The target, a nuclear transport factor 2 family protein from Actinomycetospora: MTVTVSTDHPNLVRLRGALEALAGGDVEPTVALMHPDVVMINDIGAGPWRELRGRDAVLGFWFAFGGFFAGTFGQEILAGWGFDDGVVLLVHERGEVNGAVFDNRAIYQALLGPDGRMTELRTMDMDRAGIETFWGCALARR

The starting design, a 67-residue minibinder: MNKEAVEEFVKQLKKHNVKNMSKKEAKKMVGKLQGKAVDRMLDKGVSVEEILATLLQMGIKLFHYLR

Predicted complex (target, then binder):
């Protein structure tokens, strides 16, 4: 048996739609997709950003992260795979803080519970050293 | 976490009436307020880990303020 990549899987379509709505400023599809007890595990985070428990914390992180970029942050889904209990995305992320350019490719892995809501979101960065250098530079600039 | 910075951030959100701004204007104002808070914390020698924890709490307050 081989795993077949599906670009039309309902779970992929729903997550893409929620992320597009969020990028346009509409948080409610993303809130509805997340289980209240969702856990987010971030490769980019040091300390408190590495593991976030609960929907409020995950959305708080999104607002903290997006606000830090002052509206310059954008993402493009390069590829996506949907299956009955999850979604995997390859994402190109770009933004600018105080002249420092954030440019990263990440894998987002979302696991869905029985009610179809996200119970876990994991992000894995493909250019971890560059991201660590970026945050050092961005925090040092004023 | 720097609770004073979080309280000041919420005060500034309300003072500037961020909830009633366009989404684009709100994002710019939030970034400005967060940047000032980060600069103040760096000037006071607050550790990066505490700054990140503070930003997370500010984001949670922002989410609830806007919702």
């Amino acid at each position: 048996m081989t795993v077949t990549v599906s670009t039309d899987h309902p779970n992929l379509v729903r997550l893409r739609g929620a992320l597009e709505a969020l990028a346009g400023g509409d948080v409610e599809p993303t809130v509805a997709l997340m289980h209240p007890d969702v856990v987010m595990i971030n490769d980019i985070g040091a300390g408190p950003w590495r593991e976030l428990r609960g929907r409020d914390a995950v959305l708080g992180f999104w607002f903290a992260f997006g606000g830090f970029f002052a509206g310059t942050f954008g993402q493009e889904i390069l590829a996506g795979w949907g299956f009955d209990d999850g979604v995997v995305l390859l994402v190109h992320e770009r933004g600018e803080v105080n002249g420092a350019v954030f440019d990263n490719r990440a894998i987002y892995q979302a696991l869905l519970g029985p009610d179809g809501r996200m119970t876990e979101l994991r992000t894995m960065d493909m250019d971890r050293a560059g991201i660590e250098t970026f945050w050092g530079c961005a925090l040092a600039r004023r | 976490m720097n609770k004073e910075a979080v309280e000041e951030f919420v005060k500034q959100l309300k003072k500037h009436n961020v909830k009633n701004m366009s989404k684009k204007e709100a994002k710019k104002m939030v970034g400005k307020l967060q940047g000032k808070a980060v600069d103040r914390m760096l000037d006071k020698g607050v550790s990066v880990e505490e700054i990140l924890a503070t930003l997370l709490q500010m984001g949670i307050k922002l989410f609830h303020y806007l919702r």

The site was largely helical and nonpolar. Target Pro48, Trp49 and Leu139 lay toward one end, and target Val27, Val31, Leu59 and Phe63 toward the other, beside the acidic Glu28 and Asp56. The binder's third helix spanned this surface, with support from its second. All structures and binding outcomes here were computed from modelled interfaces, and none was measured.

In the first trial, p.Gly31Gln + p.Val38Tyr + p.Leu52Val yielded a much looser predicted binder than the start, which remained the current lead. Binder Leu52 had rested against target Trp49 and made a backbone hydrogen bond to it, while binder Gly31 and Val38 only grazed the target. The variant could not be placed reliably, and no single swap could be blamed.

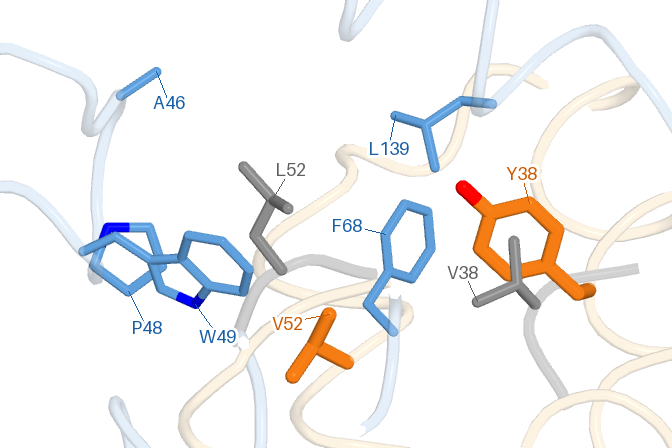
The p.Leu52Val and p.Val38Tyr swaps on the earlier pose, with old side chains gray, new ones orange and target residues, including Trp49, Phe68 and Leu139, blue. Throughout, dashed lines are the polar contacts of just the one model drawn; a bond that most other predictions lack is treated as absent in the text.

Once p.Gln34Asn was introduced into the starting design, the predicted interaction weakened sharply. Binder Gln34 had lain against target Gly67 and hydrogen-bonded to the backbone of target Phe68. Asparagine is one methylene shorter, so lost reach may have mattered in this setting, though no dependable pose emerged to confirm it.

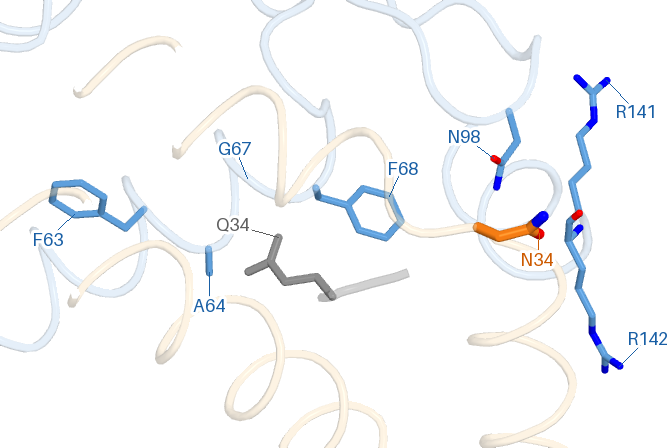
The p.Gln34Asn swap on the earlier pose, near target Gly67 and Phe68.

Within the binder, p.Val48Glu + p.Leu52Phe + p.His64Lys increased predicted affinity, and the variant became the current lead. Binder Phe52 kept leucine's contacts with target Trp49 and extended to target Ala46, Pro48, Trp135 and Leu139, a nonpolar cluster suited to a broad ring. Binder Lys64, more reliably charged than histidine, turned a hydrogen bond with target Asp56 into a salt bridge. Binder Glu48 touched target Leu139, as valine had. Added packing and charge pairing were both plausible contributors, but the trial did not separate the swaps.

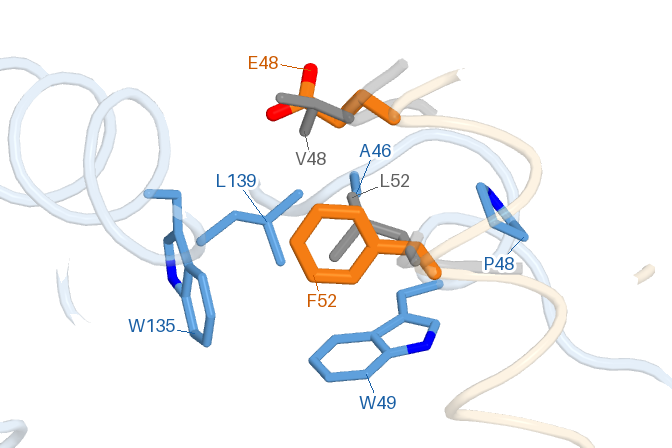
The p.Leu52Phe and p.Val48Glu swaps among target Ala46, Pro48, Trp49, Trp135 and Leu139.

With p.Gly31Leu in place, the binder was predicted to underperform the current lead. Binder Gly31 had made a backbone hydrogen bond to target Arg142, whereas leucine leaned on target Gly66 and Gly71. Other contacts shifted too: binder Gln34 moved its hydrogen bond from the backbone of target Phe68 to that of Phe63, and binder Lys23 and Ile60 left target Gly24 and Gly60, respectively. The added bulk may have nudged the whole binder, at a cost that new packing did not repay.

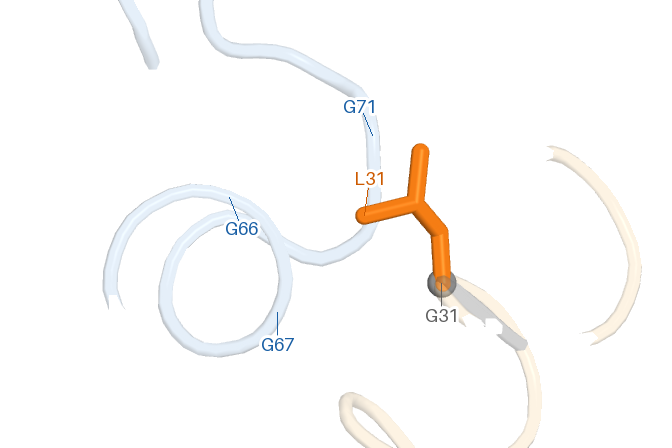
The p.Gly31Leu swap near target Gly66, Gly67 and Gly71, with the old binder laid onto the new pose.

The effect of p.Ala53Phe on predicted binding was detrimental. Alanine and phenylalanine both contacted only target Pro48, so the ring found no new partner. A methyl group was perhaps all that fitted comfortably.

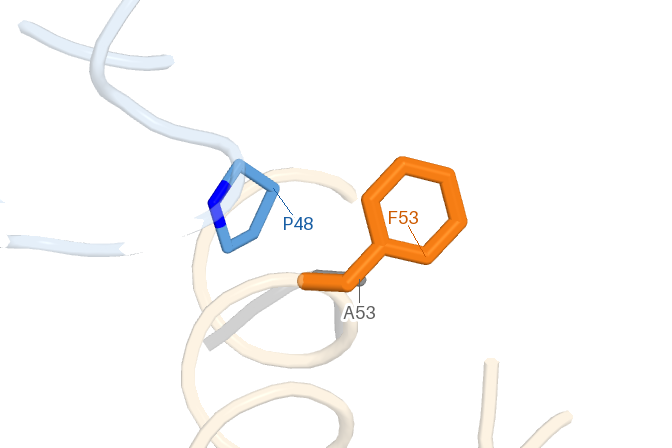
The p.Ala53Phe swap beside target Pro48.

Applied to the current lead, p.Glu48Lys yielded a looser predicted binder. Both side chains lay against target Leu139, so the contacts did not explain the loss, although the swap reversed the charge.

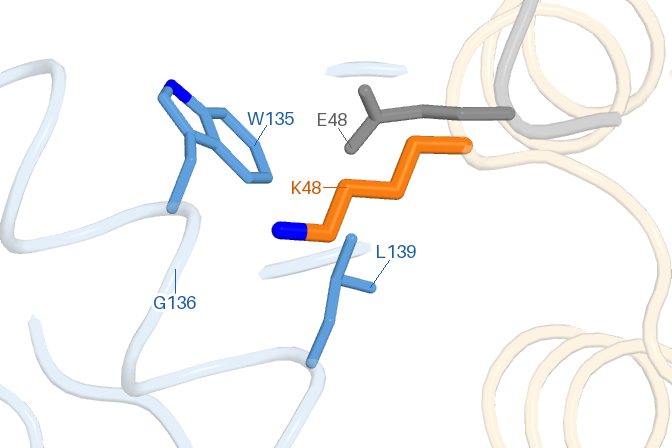
The p.Glu48Lys swap near target Trp135, Gly136 and Leu139.

Once p.Glu48Leu was introduced, the modelled interaction weakened greatly. Leucine might have seemed a natural partner for target Leu139, yet it lost glutamate's contact there and held no other consistently. Hydrophobicity alone apparently did not satisfy this position.

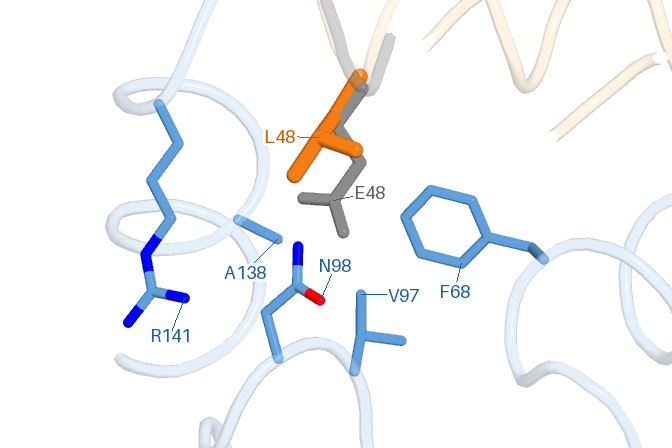
The p.Glu48Leu swap with target Phe68, Ala138 and Arg141, the old binder laid onto the new pose.

The p.Gly59Ser swap sharply decreased the binder's predicted affinity. Binder Gly59 had skimmed target Gly60, Phe63 and Ala64, and the serine variant had no trustworthy placement. Glycine lets helices approach closely, so even a small side chain may have been too much.

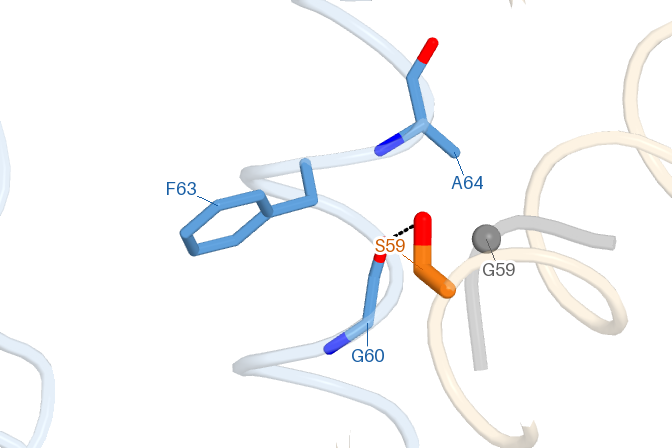
The p.Gly59Ser swap opposite target Gly60, Phe63 and Ala64.

With p.Gln34Asn in place, this time alongside binder Glu48, Phe52 and Lys64, the design was predicted to outbind the current lead by a wide margin, and replaced it. Binder Asn34 stayed against target Gly67 but gave up the hydrogen bond to target Phe68, while binder Val38 gained contact with target Arg142. The shorter amide may have let the second helix settle differently once the third had changed. The same swap had thus produced opposite outcomes in two backgrounds.

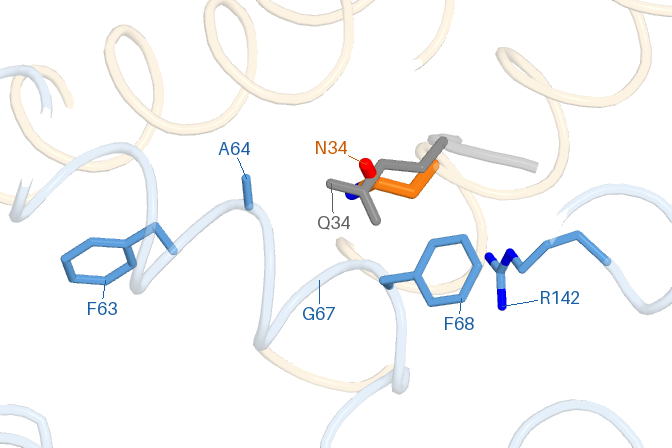
The p.Gln34Asn swap near target Gly67, Phe68 and Arg142.

The computed effect of p.Gly35Asn on binding was strongly detrimental. Binder Gly35 had only brushed target Arg142, and the variant gave no reliable complex. As at binder Gly59, sparse contact may have concealed a lack of room.

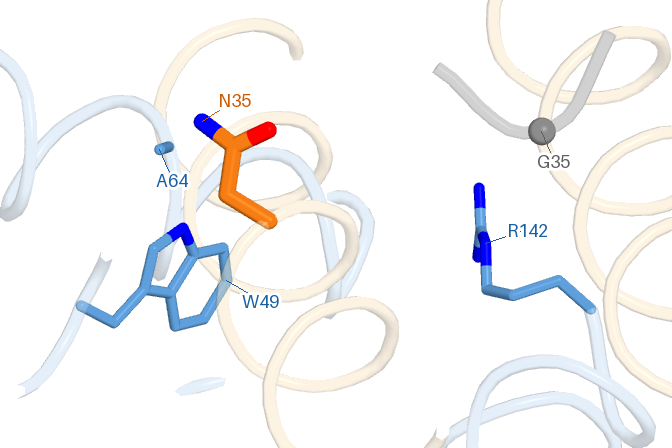
The p.Gly35Asn swap on the earlier pose, with target Trp49, Ala64 and Arg142.

Applying p.Phe52Tyr yielded a tighter predicted binder, which became the current lead. Binder Tyr52 retained the packing against target Ala46, Pro48, Trp49, Trp135 and Leu139, along with the backbone hydrogen bond to Trp49. Its hydroxyl had no identified partner, leaving the gain unexplained by the contacts.

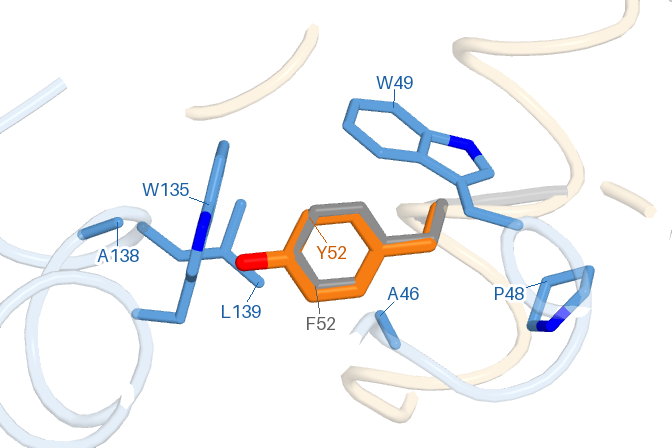
The p.Phe52Tyr swap among target Ala46, Pro48, Trp49, Trp135 and Leu139.

Once p.Glu48Phe was introduced, the predicted interaction weakened severely. Binder Glu48 had rested on target Leu139, but with phenylalanine the binding arrangement became uncertain. Lysine, leucine and phenylalanine had now each fared worse, suggesting that glutamate's charge or shape mattered beyond its one contact.

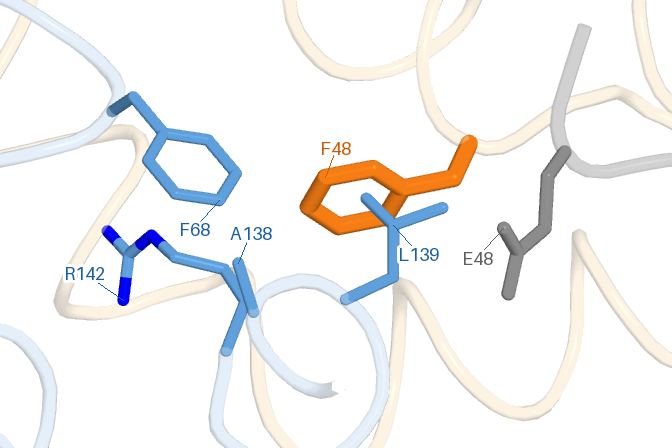
The p.Glu48Phe swap on the earlier pose, near target Ala138, Leu139 and Arg142.

Within the binder, p.Gly31Arg + p.Phe63Ile + p.Leu66Ala greatly decreased predicted affinity. Binder Phe63 had covered target Val27, Val31, Asp56, Leu59 and Phe63, the last also touched by binder Leu66. Two swaps trimmed this nonpolar surface, while arginine added bulk where binder Gly31 had bonded to target Arg142. Any of them could have contributed, and no convincing pose remained.

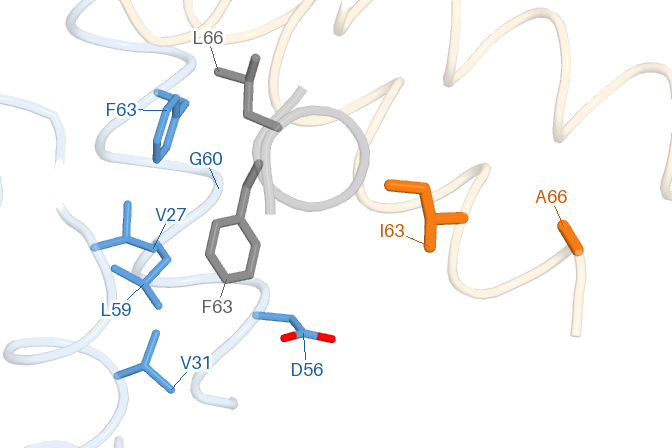
The p.Phe63Ile and p.Leu66Ala swaps on the earlier pose, with target Val27, Val31, Leu59 and Phe63.

With p.Lys27Glu + p.Glu48Asp + p.Ile60Leu in place, the binder was predicted to fall far short of the current lead. Binder Lys27 had contacted target Gly71, binder Glu48 target Leu139, and binder Ile60 target Ala57 and Gly60. The swaps reversed a charge, shortened an acid and moved a branch point. Their separate effects were unknown, and the variant's placement was doubtful.

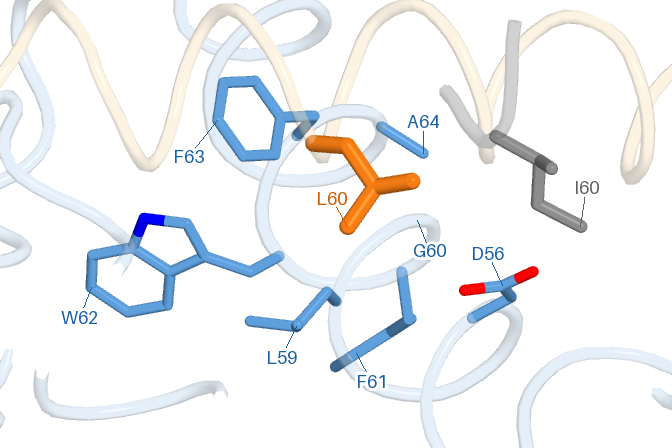
The p.Ile60Leu swap on the earlier pose, near target Asp56, Gly60 and Phe61.

The effect of p.Tyr52Met + p.Ala53Asn + p.Leu56Asn on modelled binding was highly unfavorable. Binder Tyr52 had occupied the cluster around target Trp49, binder Ala53 had met target Pro48, and binder Leu56 had lain on target Leu52 and Phe61. Removing the ring and setting amides against nonpolar surface probably undermined this region, though there was no secure pose to inspect.

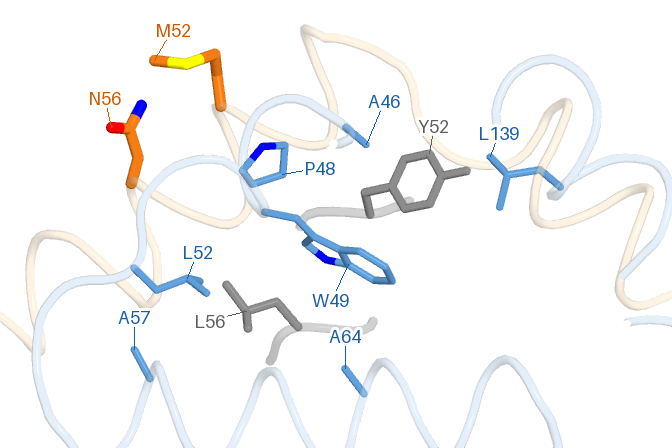
The p.Tyr52Met and p.Leu56Asn swaps on the earlier pose, with target Pro48, Trp49 and Leu52.

Applied to the binder, p.Phe63Tyr yielded predicted binding about equal to that of the current lead, and was not kept. Tyrosine met the same target residues, Val27, Val31, Asp56, Leu59 and Phe63. The shared ring seemed to do the work, with the hydroxyl merely tolerated.

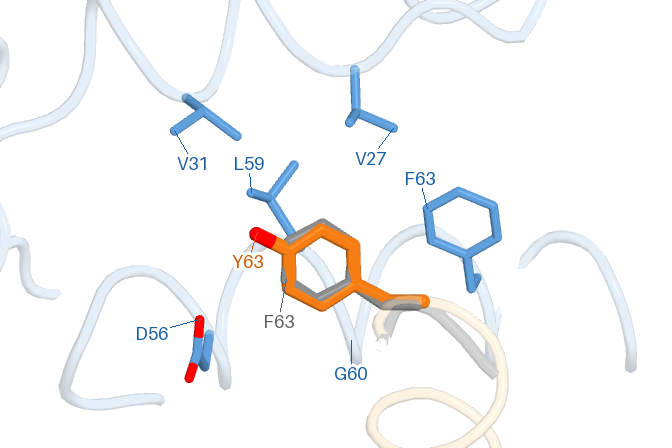
The p.Phe63Tyr swap among target Val27, Val31, Asp56, Leu59 and Phe63.

Once p.Lys28Tyr was introduced, the computed interaction weakened greatly, and the binder could not be positioned with confidence. Binder Lys28 had made no consistent target contact, so the interface offered no direct explanation.

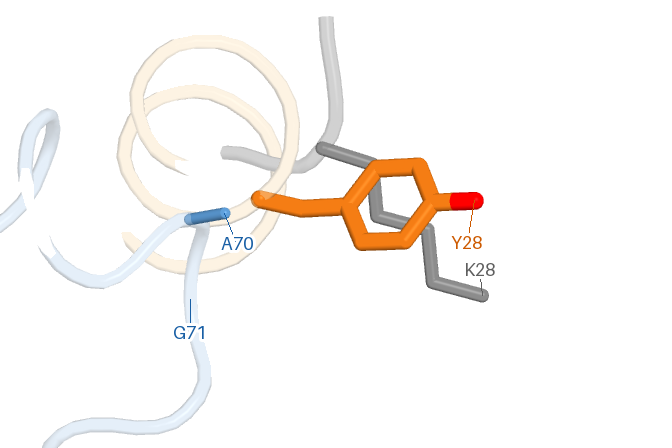
The p.Lys28Tyr swap on the earlier pose, with target Ala70 and Gly71.

The best design overall carried p.Gln34Asn + p.Val48Glu + p.Leu52Tyr + p.His64Lys. It had a confidently modelled interface and was predicted to bind far better than the start.

Its sequence: MNKEAVEEFVKQLKKHNVKNMSKKEAKKMVGKLNGKAVDRMLDKGVSEEEIYATLLQMGIKLFKYLR

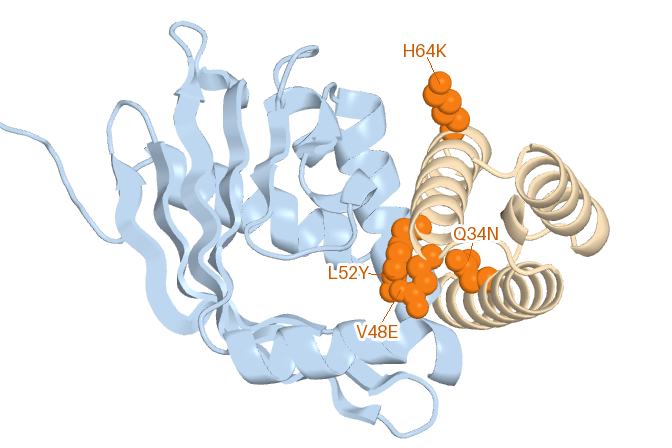
The whole final complex, with the target pale blue, the binder pale orange and side chains that differ from the start as orange spheres.

The predictions favored a binder helix with two aromatic anchors: tyrosine at 52, ahead of phenylalanine, in the cluster around target Trp49, and either ring at 63 against target Val27, Val31, Leu59 and Phe63. Small Ala53 and nonpolar Leu55, Leu56, Ile60, Leu62 and Leu66 completed that binder face. Binder Lys64 and Arg67 paired with target Asp56 and Glu28, respectively, though neither was tested alone. Glutamate was preferred at binder position 48, and asparagine at 34 only after the third helix had changed.

The predictions disfavored adding side chains at binder Gly31, Gly35 or Gly59, and placing a ring at 28 or 53. Combinations that shrank the nonpolar face or made it polar also fared poorly.